# A helical minibinder against a Streptomyces anti-sigma factor antagonist

## The covered surface

The binder covered a patch of helices and loops on an anti-sigma factor antagonist from Streptomyces. On one side lay an acidic loop bearing an exposed isoleucine. The middle offered a phenylalanine and a cysteine, and the other side mixed nonpolar side chains with arginines. All structures and outcomes described here were computed predictions, and none was tested in the laboratory.

Target sequence: MPLDRGAQDAVREPASGDPGRSDDVVARARTHRVGGYTVVELHGEIDIAGVGSVGPALDAATAGDRPAVIVDLRPTAFFDCSGLGLLCRAHRRVRERGGRMRLVCDDALILRTLRAGRMLDVLEPVATMGEALGEEG

Starting binder, 75 residues: NEEEEEADEFIIFLLWKELDKLQRKVLEIGGEEAIKIFRRVMRKIKSFFEENDDDLKAVIKALKKAIKAVKKQLQ

Predicted starting complex, target first:
Amino acid sequence: MPLDRGAQDAVREPASGDPGRSDDVVARARTHRVGGYTVVELHGEIDIAGVGSVGPALDAATAGDRPAVIVDLRPTAFFDCSGLGLLCRAHRRVRERGGRMRLVCDDALILRTLRAGRMLDVLEPVATMGEALGEEG
Amino acid sequence: NEEEEEADEFIIFLLWKELDKLQRKVLEIGGEEAIKIFRRVMRKIKSFFEENDDDLKAVIKALKKAIKAVKKQLQ
């Protein structure tokens, strides 16, 4: 008697090998447009291992003439001097091209990192997206 | 003492700049083990910052220790 069942290929994704539970730490960028700005959200751990994953998005957002960019650090899980280097590069690229750059950040430790790098006055972070968009005009 | 705090903050800034230079070297020539050590060191610094928010001299000591550890890995 032939054995016939719609045998699900259960070996496709065995539960013992699922690394998806750590995607809060995986560095990635998410880009979208709001109010004439290109918004780049930095997710996960923006450190020496993560900068390669998000740097291209920042380079793309700051390319062209008069780029208008908001970098959103609210979904950032960790941020250190490597991340600061990314922001410095993005800011320099925007300034060289006559654009404008805003930073959204309300995390005290990230803000302390910006202060240690003497970038608070340069980046002038704001706590909310509404502030970054300049809702009062 | 405002002058002493200002000097300590400047030292902290210079030490951050040194870590930034070391980060570039770790990426260029350090390999996977140096990257793992750099990540561990940076997390210790962040934990130390959280525990020692207003002790700038303790922060300076932690940063110098971190720089020494990373430089040793790159030898």

The binder met this surface with two helices and a loop. Its Gln23, Val26, Leu27, Ile35 and Phe38 gathered around target Ile48, while its Arg39 and Arg43 formed salt bridges with target Glu45 and Asp47. Binder Trp16 and Met42 lay against target Cys81. Farther along, binder Phe10 and Phe13 met target Arg118, and binder Phe49 and Asp53 engaged target Arg112. Each variant was made from the best design so far, called the current lead, and compared with it.

## Helix 2 along the acidic loop

The replacement R43Y, in helix 2 of the binder, underperformed the starting design in silico by a wide margin. Arg43 had paired with target Glu45 and Asp47 while resting against target Phe78. Tyrosine kept the Phe78 contact and hydrogen-bonded to Glu45, but the salt bridges were gone. A neutral hydroxyl was probably a poor substitute for a positive charge beside these carboxylates.

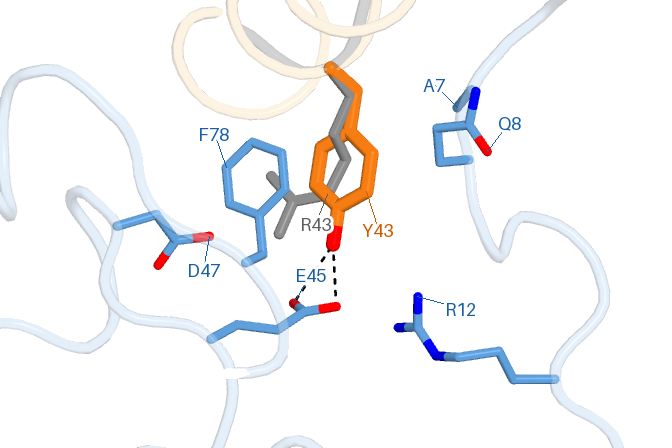
R43Y near target Glu45, Asp47 and Phe78, with the old binder laid onto the new pose, the old side chain in gray, the new one in orange and target residues in blue. The close-ups each come from a single predicted structure, whose polar contacts are dashed; only those that persist from model to model count as bonds in the text.

With R43A, predicted affinity fell sharply. The variant could not be placed reliably on the target, so its contacts were unknown. Alanine has neither the charge to pair with the acidic loop nor much reach toward target Phe78, and either loss may have mattered.

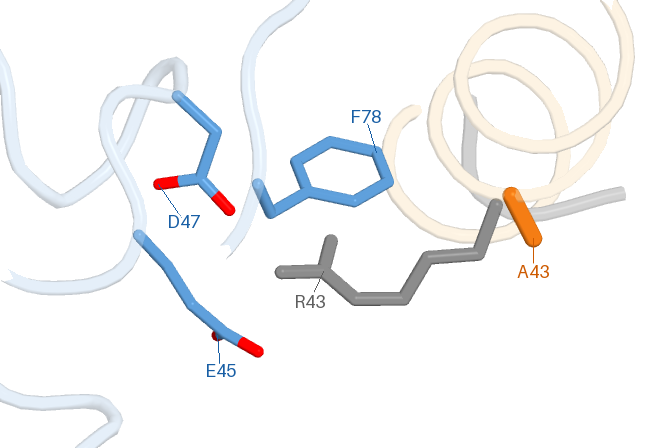
R43A laid onto the earlier design's pose, with target Glu45, Asp47 and Phe78.

The combination of F38W, M42D and D53G was computed to be strongly unfavorable. In the current lead, binder Phe38 had touched target Ile48 and Cys81, Met42 had lain against target Asp80 and Cys81, and the loop residue Asp53 had paired with target Arg112. No dependable pose emerged for the variant. A bulkier ring, a negative charge beside Asp80 and a lost salt bridge were all plausible costs, but their effects could not be separated.

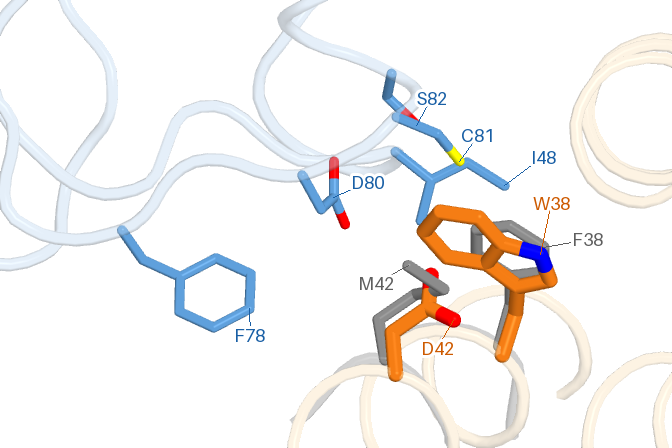
F38W and M42D laid onto the earlier design's pose, with target Ile48, Phe78, Asp80, Cys81 and Ser82.

I35V brought a large fall in predicted affinity. Binder Ile35 had belonged to the nonpolar cluster around target Ile48, and with valine the binding mode became uncertain. Valine is smaller by a methylene group and less inclined to form a helix, which may have loosened the cluster, although the contacts did not explain so large an effect.

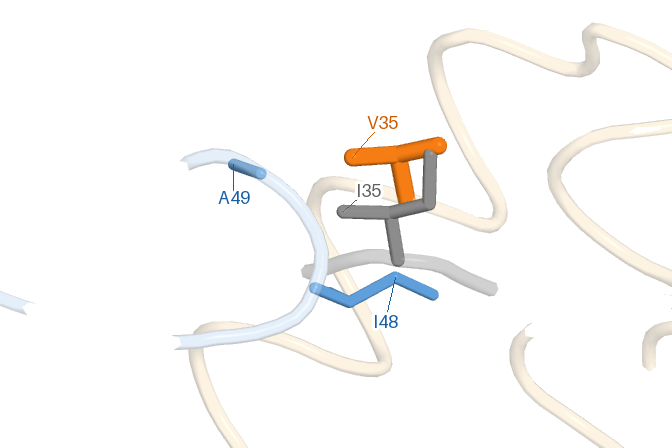
I35V beside target Ile48 and Ala49.

R43Q heavily underperformed the current lead in silico, and its placement on the target was unresolved. Glutamine is fairly long and can donate hydrogen bonds, but it cannot reproduce the salt bridges from arginine to target Glu45 and Asp47. Together with the tyrosine and alanine results, this suggested that charge mattered at binder position 43.

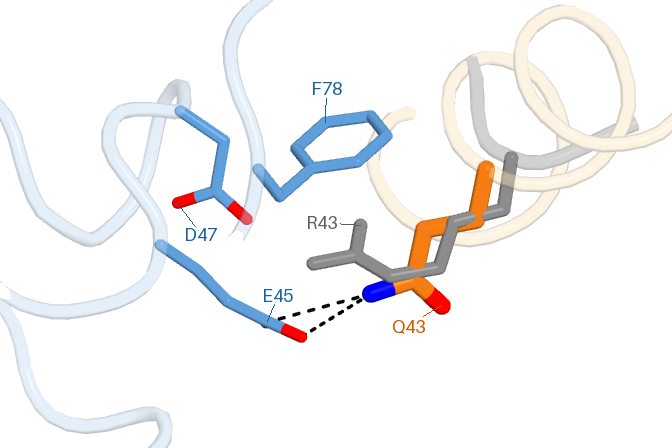
R43Q with target Glu45, Asp47 and Phe78.

## Helix 1 over the central patch

W16F outperformed the starting design in silico and became the current lead. Binder Trp16 had rested on target Cys81 and Ala116. Phenylalanine kept those contacts and also reached target Thr113, while a salt bridge appeared between binder Glu9 and target Arg115. The smaller ring may have let helix 1 settle more comfortably while still covering a mostly nonpolar patch.

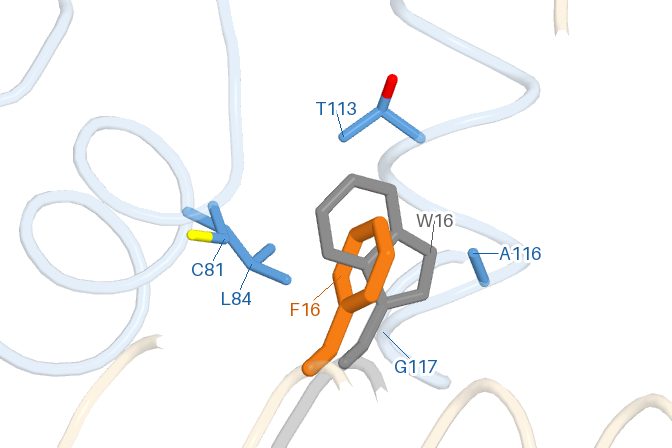
W16F among target Cys81, Leu84, Thr113, Ala116 and Gly117.

## The charged flanks

D53P, in the binder loop after helix 2, was computed to be highly unfavorable. Asp53 had made both a backbone hydrogen bond and a salt bridge to target Arg112, and proline retained only the hydrogen bond. Across the interface, binder Arg39 also stopped packing against target Asp47. The lost charge pair may have mattered in this design, as may the restriction that proline places on the backbone.

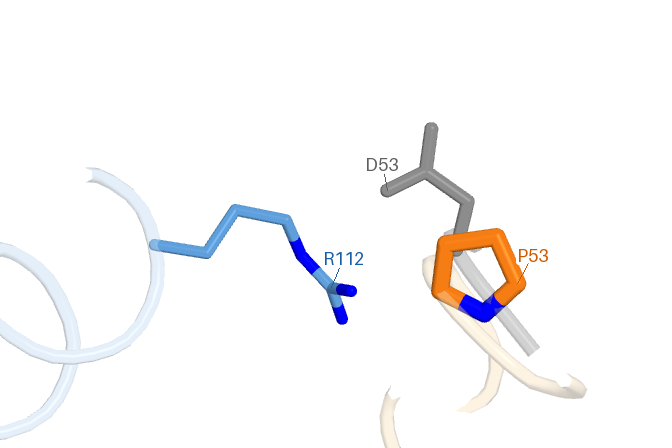
D53P next to target Arg112.

Predicted affinity dropped steeply when L19E, D20Y and R39N were made together, and no trustworthy pose was found. In helix 1, Leu19 had only grazed target Cys81, and Asp20 had held no lasting contact. Arg39 in helix 2 had been far more involved, pairing with target Glu45 and Asp47 and lying along Asp47, Ile48 and Ala49. Its removal was a likely cause, though this variant did not isolate it.

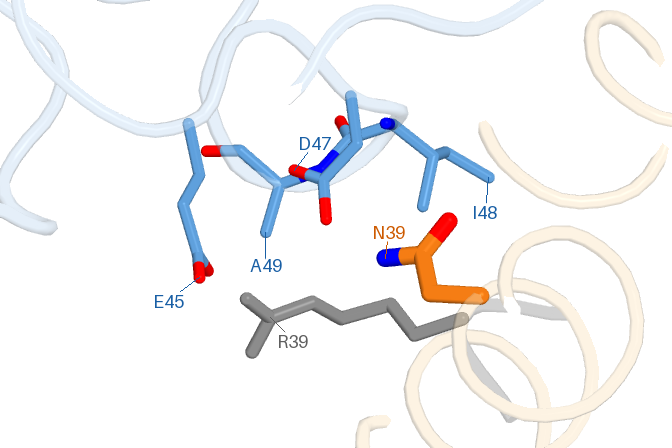
R39N laid onto the earlier design's pose, with target Glu45, Asp47, Ile48 and Ala49.

The variant carrying E6L, R39E and D53E fell far below the current lead in predicted affinity. Its contacts could not be assigned with confidence. Binder Glu6 had merely brushed target Arg118, and D53E preserved the negative charge that had faced target Arg112. R39E, however, put an acid where arginine had paired with target Glu45 and Asp47. Repulsion there was a reasonable explanation, but the other replacements could also have contributed.

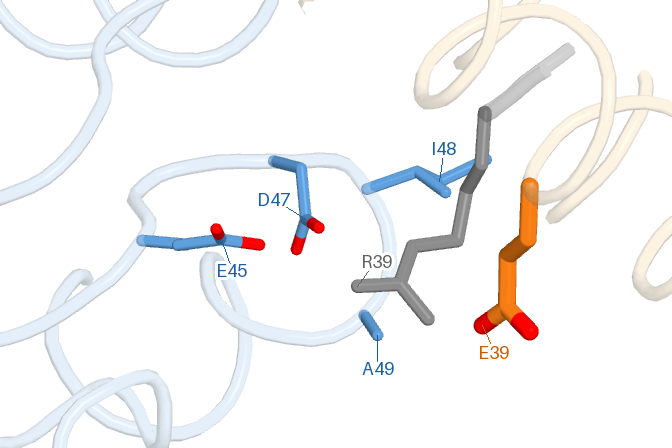
R39E with target Glu45, Asp47, Ile48 and Ala49.

R43K underperformed markedly in silico. Lysine kept the salt bridge to target Glu45 and the contact with target Phe78, but it no longer paired with Asp47. The broad guanidinium group of arginine can span neighboring carboxylates more easily than the amine of lysine, and this particular lead appeared to depend on that reach.

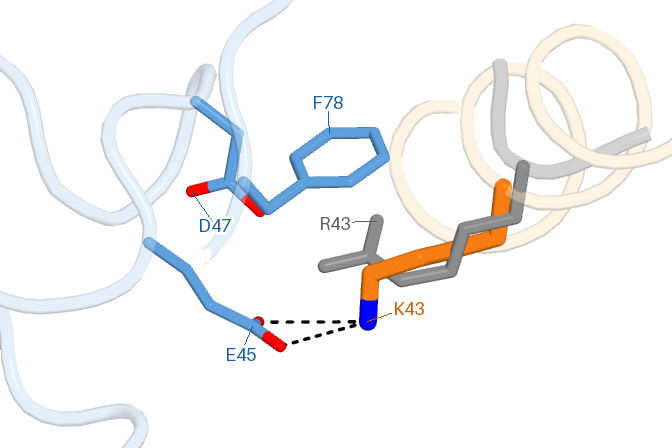
R43K beside target Glu45, Asp47 and Phe78.

D53I was computed to be very unfavorable and left the binder without a well-defined pose. Isoleucine could not replace the salt bridge between binder Asp53 and target Arg112. As with proline, the result suggested that this lead relied on that pairing. W16F remained the only replacement carried forward.

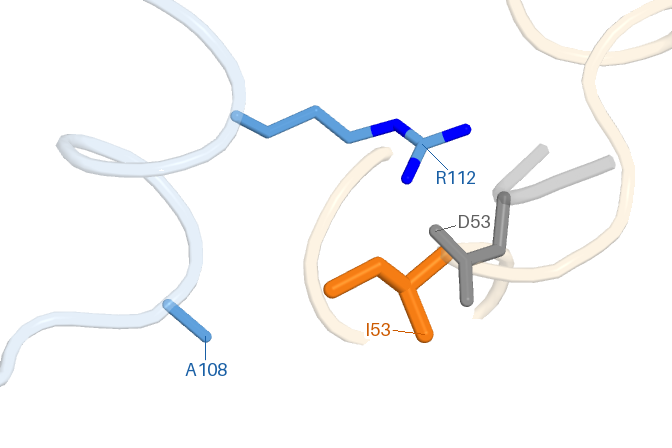
D53I near target Ala108 and Arg112.

## Helix 2 from target Phe78 to Arg112

Predicted affinity rose with E50D, and this variant became the current lead. Near the end of helix 2, Glu50 had made only glancing contact with target Leu109, whereas the shorter aspartate sat against it. Binder Phe49 gained contact with target Ala116, and binder Asp53 packed against target Arg112. In exchange, binder Ile12, Met42 and Lys46 lost their packing on target Ala116, Asp80 and Leu109, respectively. The pattern suggested a small shift in how the binder sat, with no single contact clearly explaining the gain.

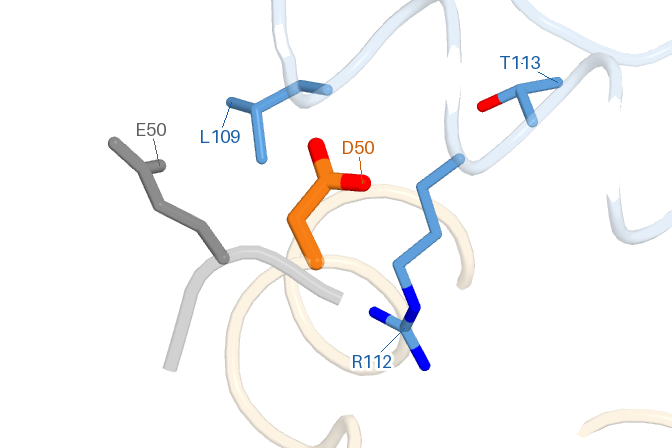
E50D with target Leu109, Arg112 and Thr113.

Together, D20H, K46M and D53I outperformed the current lead in silico, and all three were carried forward. Binder Asp20 had scarcely reached target Cys81 and Gly85, while histidine lay against both. Binder Lys46 had contacted target Phe78 and Asp80 and hydrogen-bonded to the backbone of Phe79. Methionine gave up that bond, kept the packing and added target Thr113. Binder Ile53 rested on target Arg112, as the aspartate had. Elsewhere, binder Phe38 gained contact with target Cys81, Met42 regained target Asp80, and Phe49 exchanged target Ala116 for Leu109.

Fuller packing across the middle of the site may have produced the gain, but no single replacement could be credited. D53I alone had been very unfavorable in an earlier lead, where Asp53 formed a salt bridge. In the lead carrying E50D, Asp53 showed only packing, so there may have been less to lose.

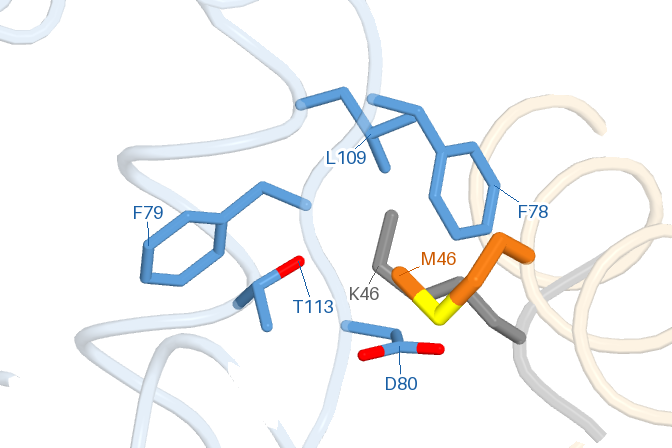
K46M among target Phe78, Phe79, Asp80, Leu109 and Thr113.

R43K, made on this new lead, left predicted affinity essentially unchanged and was not kept. Lysine again held target Glu45 and Phe78 and lost the pairing with Asp47, while binder Phe49 picked up target Ala116. The local contacts therefore did not explain why the same replacement had been so costly before. Better packing elsewhere may have made the binder less dependent on that pairing.

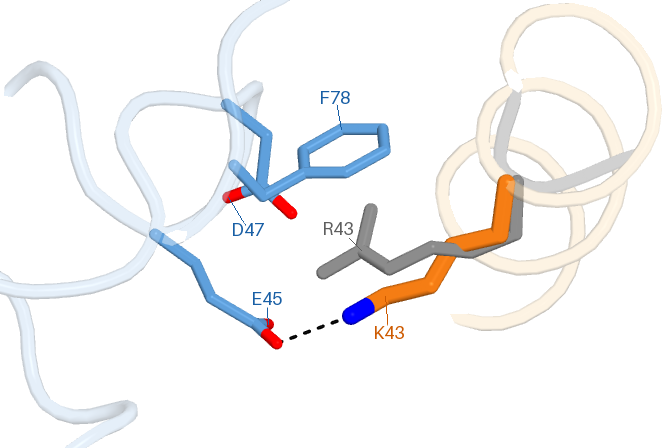
R43K with target Glu45, Asp47 and Phe78.

F49Q caused a steep fall in predicted affinity. Binder Phe49 had lain against target Leu109 and Arg112 and made a backbone hydrogen bond to Arg112. Glutamine kept only the hydrogen bond. Binder His20 also lost target Cys81, and binder Asn52 lost its backbone hydrogen bond to Arg112. A flexible polar side chain probably could not cover the leucine and the arginine's aliphatic stem as the ring had.

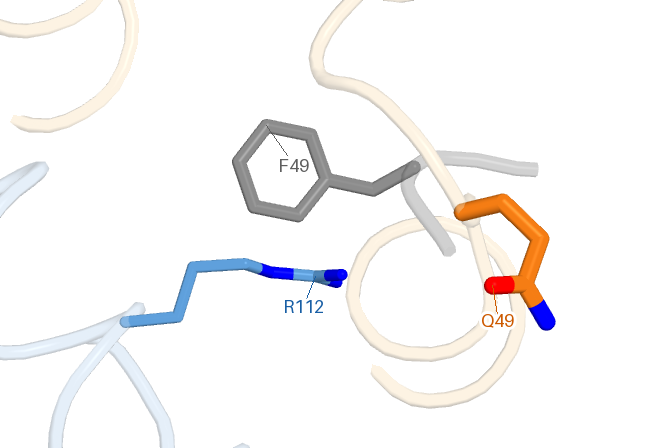
F49Q beside target Arg112, with the old binder laid onto the new pose.

The combination of F10K, K44E and F49L underperformed the current lead in silico. Binder position 10 only skimmed target Arg118 with either side chain, and position 44 had no stable contact before or after. Leu49 kept target Leu109 but lost both the packing and the hydrogen bond with Arg112. Binder Leu19 and His20 came away from target Cys81, and Asn52 lost its bond to target Arg112. A new contact between binder Phe16 and Cys81 and a salt bridge from binder Asp50 to Arg112 evidently did not compensate. The contacts pointed toward F49L, although the two charge changes could not be excluded.

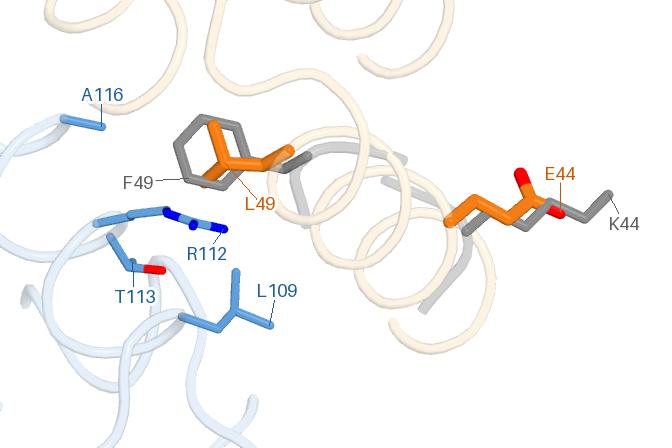
F49L and K44E with target Leu109, Arg112, Thr113 and Ala116.

D50N was computed to be roughly neutral, and the current lead stayed in place. Asparagine sat against target Leu109 as aspartate had, while binder Phe49 traded target Leu109 for Ala116. Because these side chains are similar in size, the earlier gain from E50D probably owed more to length than to any need for a negative charge.

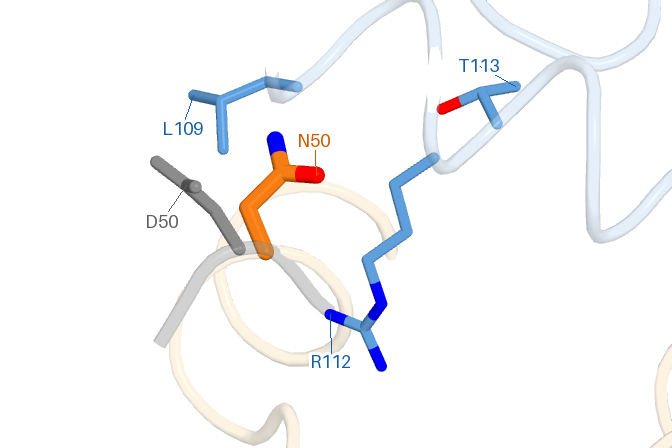
D50N near target Leu109, Arg112 and Thr113.

## The whole interface

The best design carried W16F, D20H, K46M, E50D and D53I. It far outperformed the starting design in silico, and its interface was predicted with confidence.

Final binder: NEEEEEADEFIIFLLFKELHKLQRKVLEIGGEEAIKIFRRVMRKIMSFFDENIDDLKAVIKALKKAIKAVKKQLQ

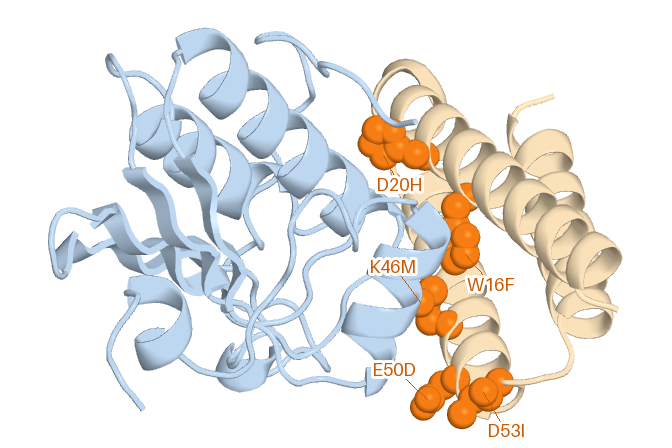
The final complex, with the target in pale blue, the binder in pale orange and the side chains that differ from the start as orange spheres.

At the target's acidic loop, the predictions favored arginine at binder positions 39 and 43, each reaching target Glu45 and Asp47. Every neutral replacement at 43 was strongly disfavored, and lysine was tolerated only in the final lead. The case for Arg39 rested on its contacts and on variants with several replacements. Next to these charges, target Ile48 was enclosed by binder Gln23, Val26, Leu27, Ile35 and Phe38, and even trimming Ile35 to valine was computed to be costly.

Across the center, the predictions favored phenylalanine over tryptophan at binder position 16. The best design also placed Leu19, His20 and Met42 against target Cys81 and Met46 against target Phe78, although His20 and Met46 were supported only as a set with Ile53.

Near target Leu109 and Arg112, the preferred arrangement was an aromatic ring at binder position 49 and a short side chain, aspartate or asparagine, at 50. Isoleucine at 53 was accepted only alongside other changes. Overall, the predictions argued against removing positive charge opposite the acidic loop, thinning the cover over target Ile48, making binder position 49 polar, and replacing binder Asp53 while it still formed a salt bridge with target Arg112.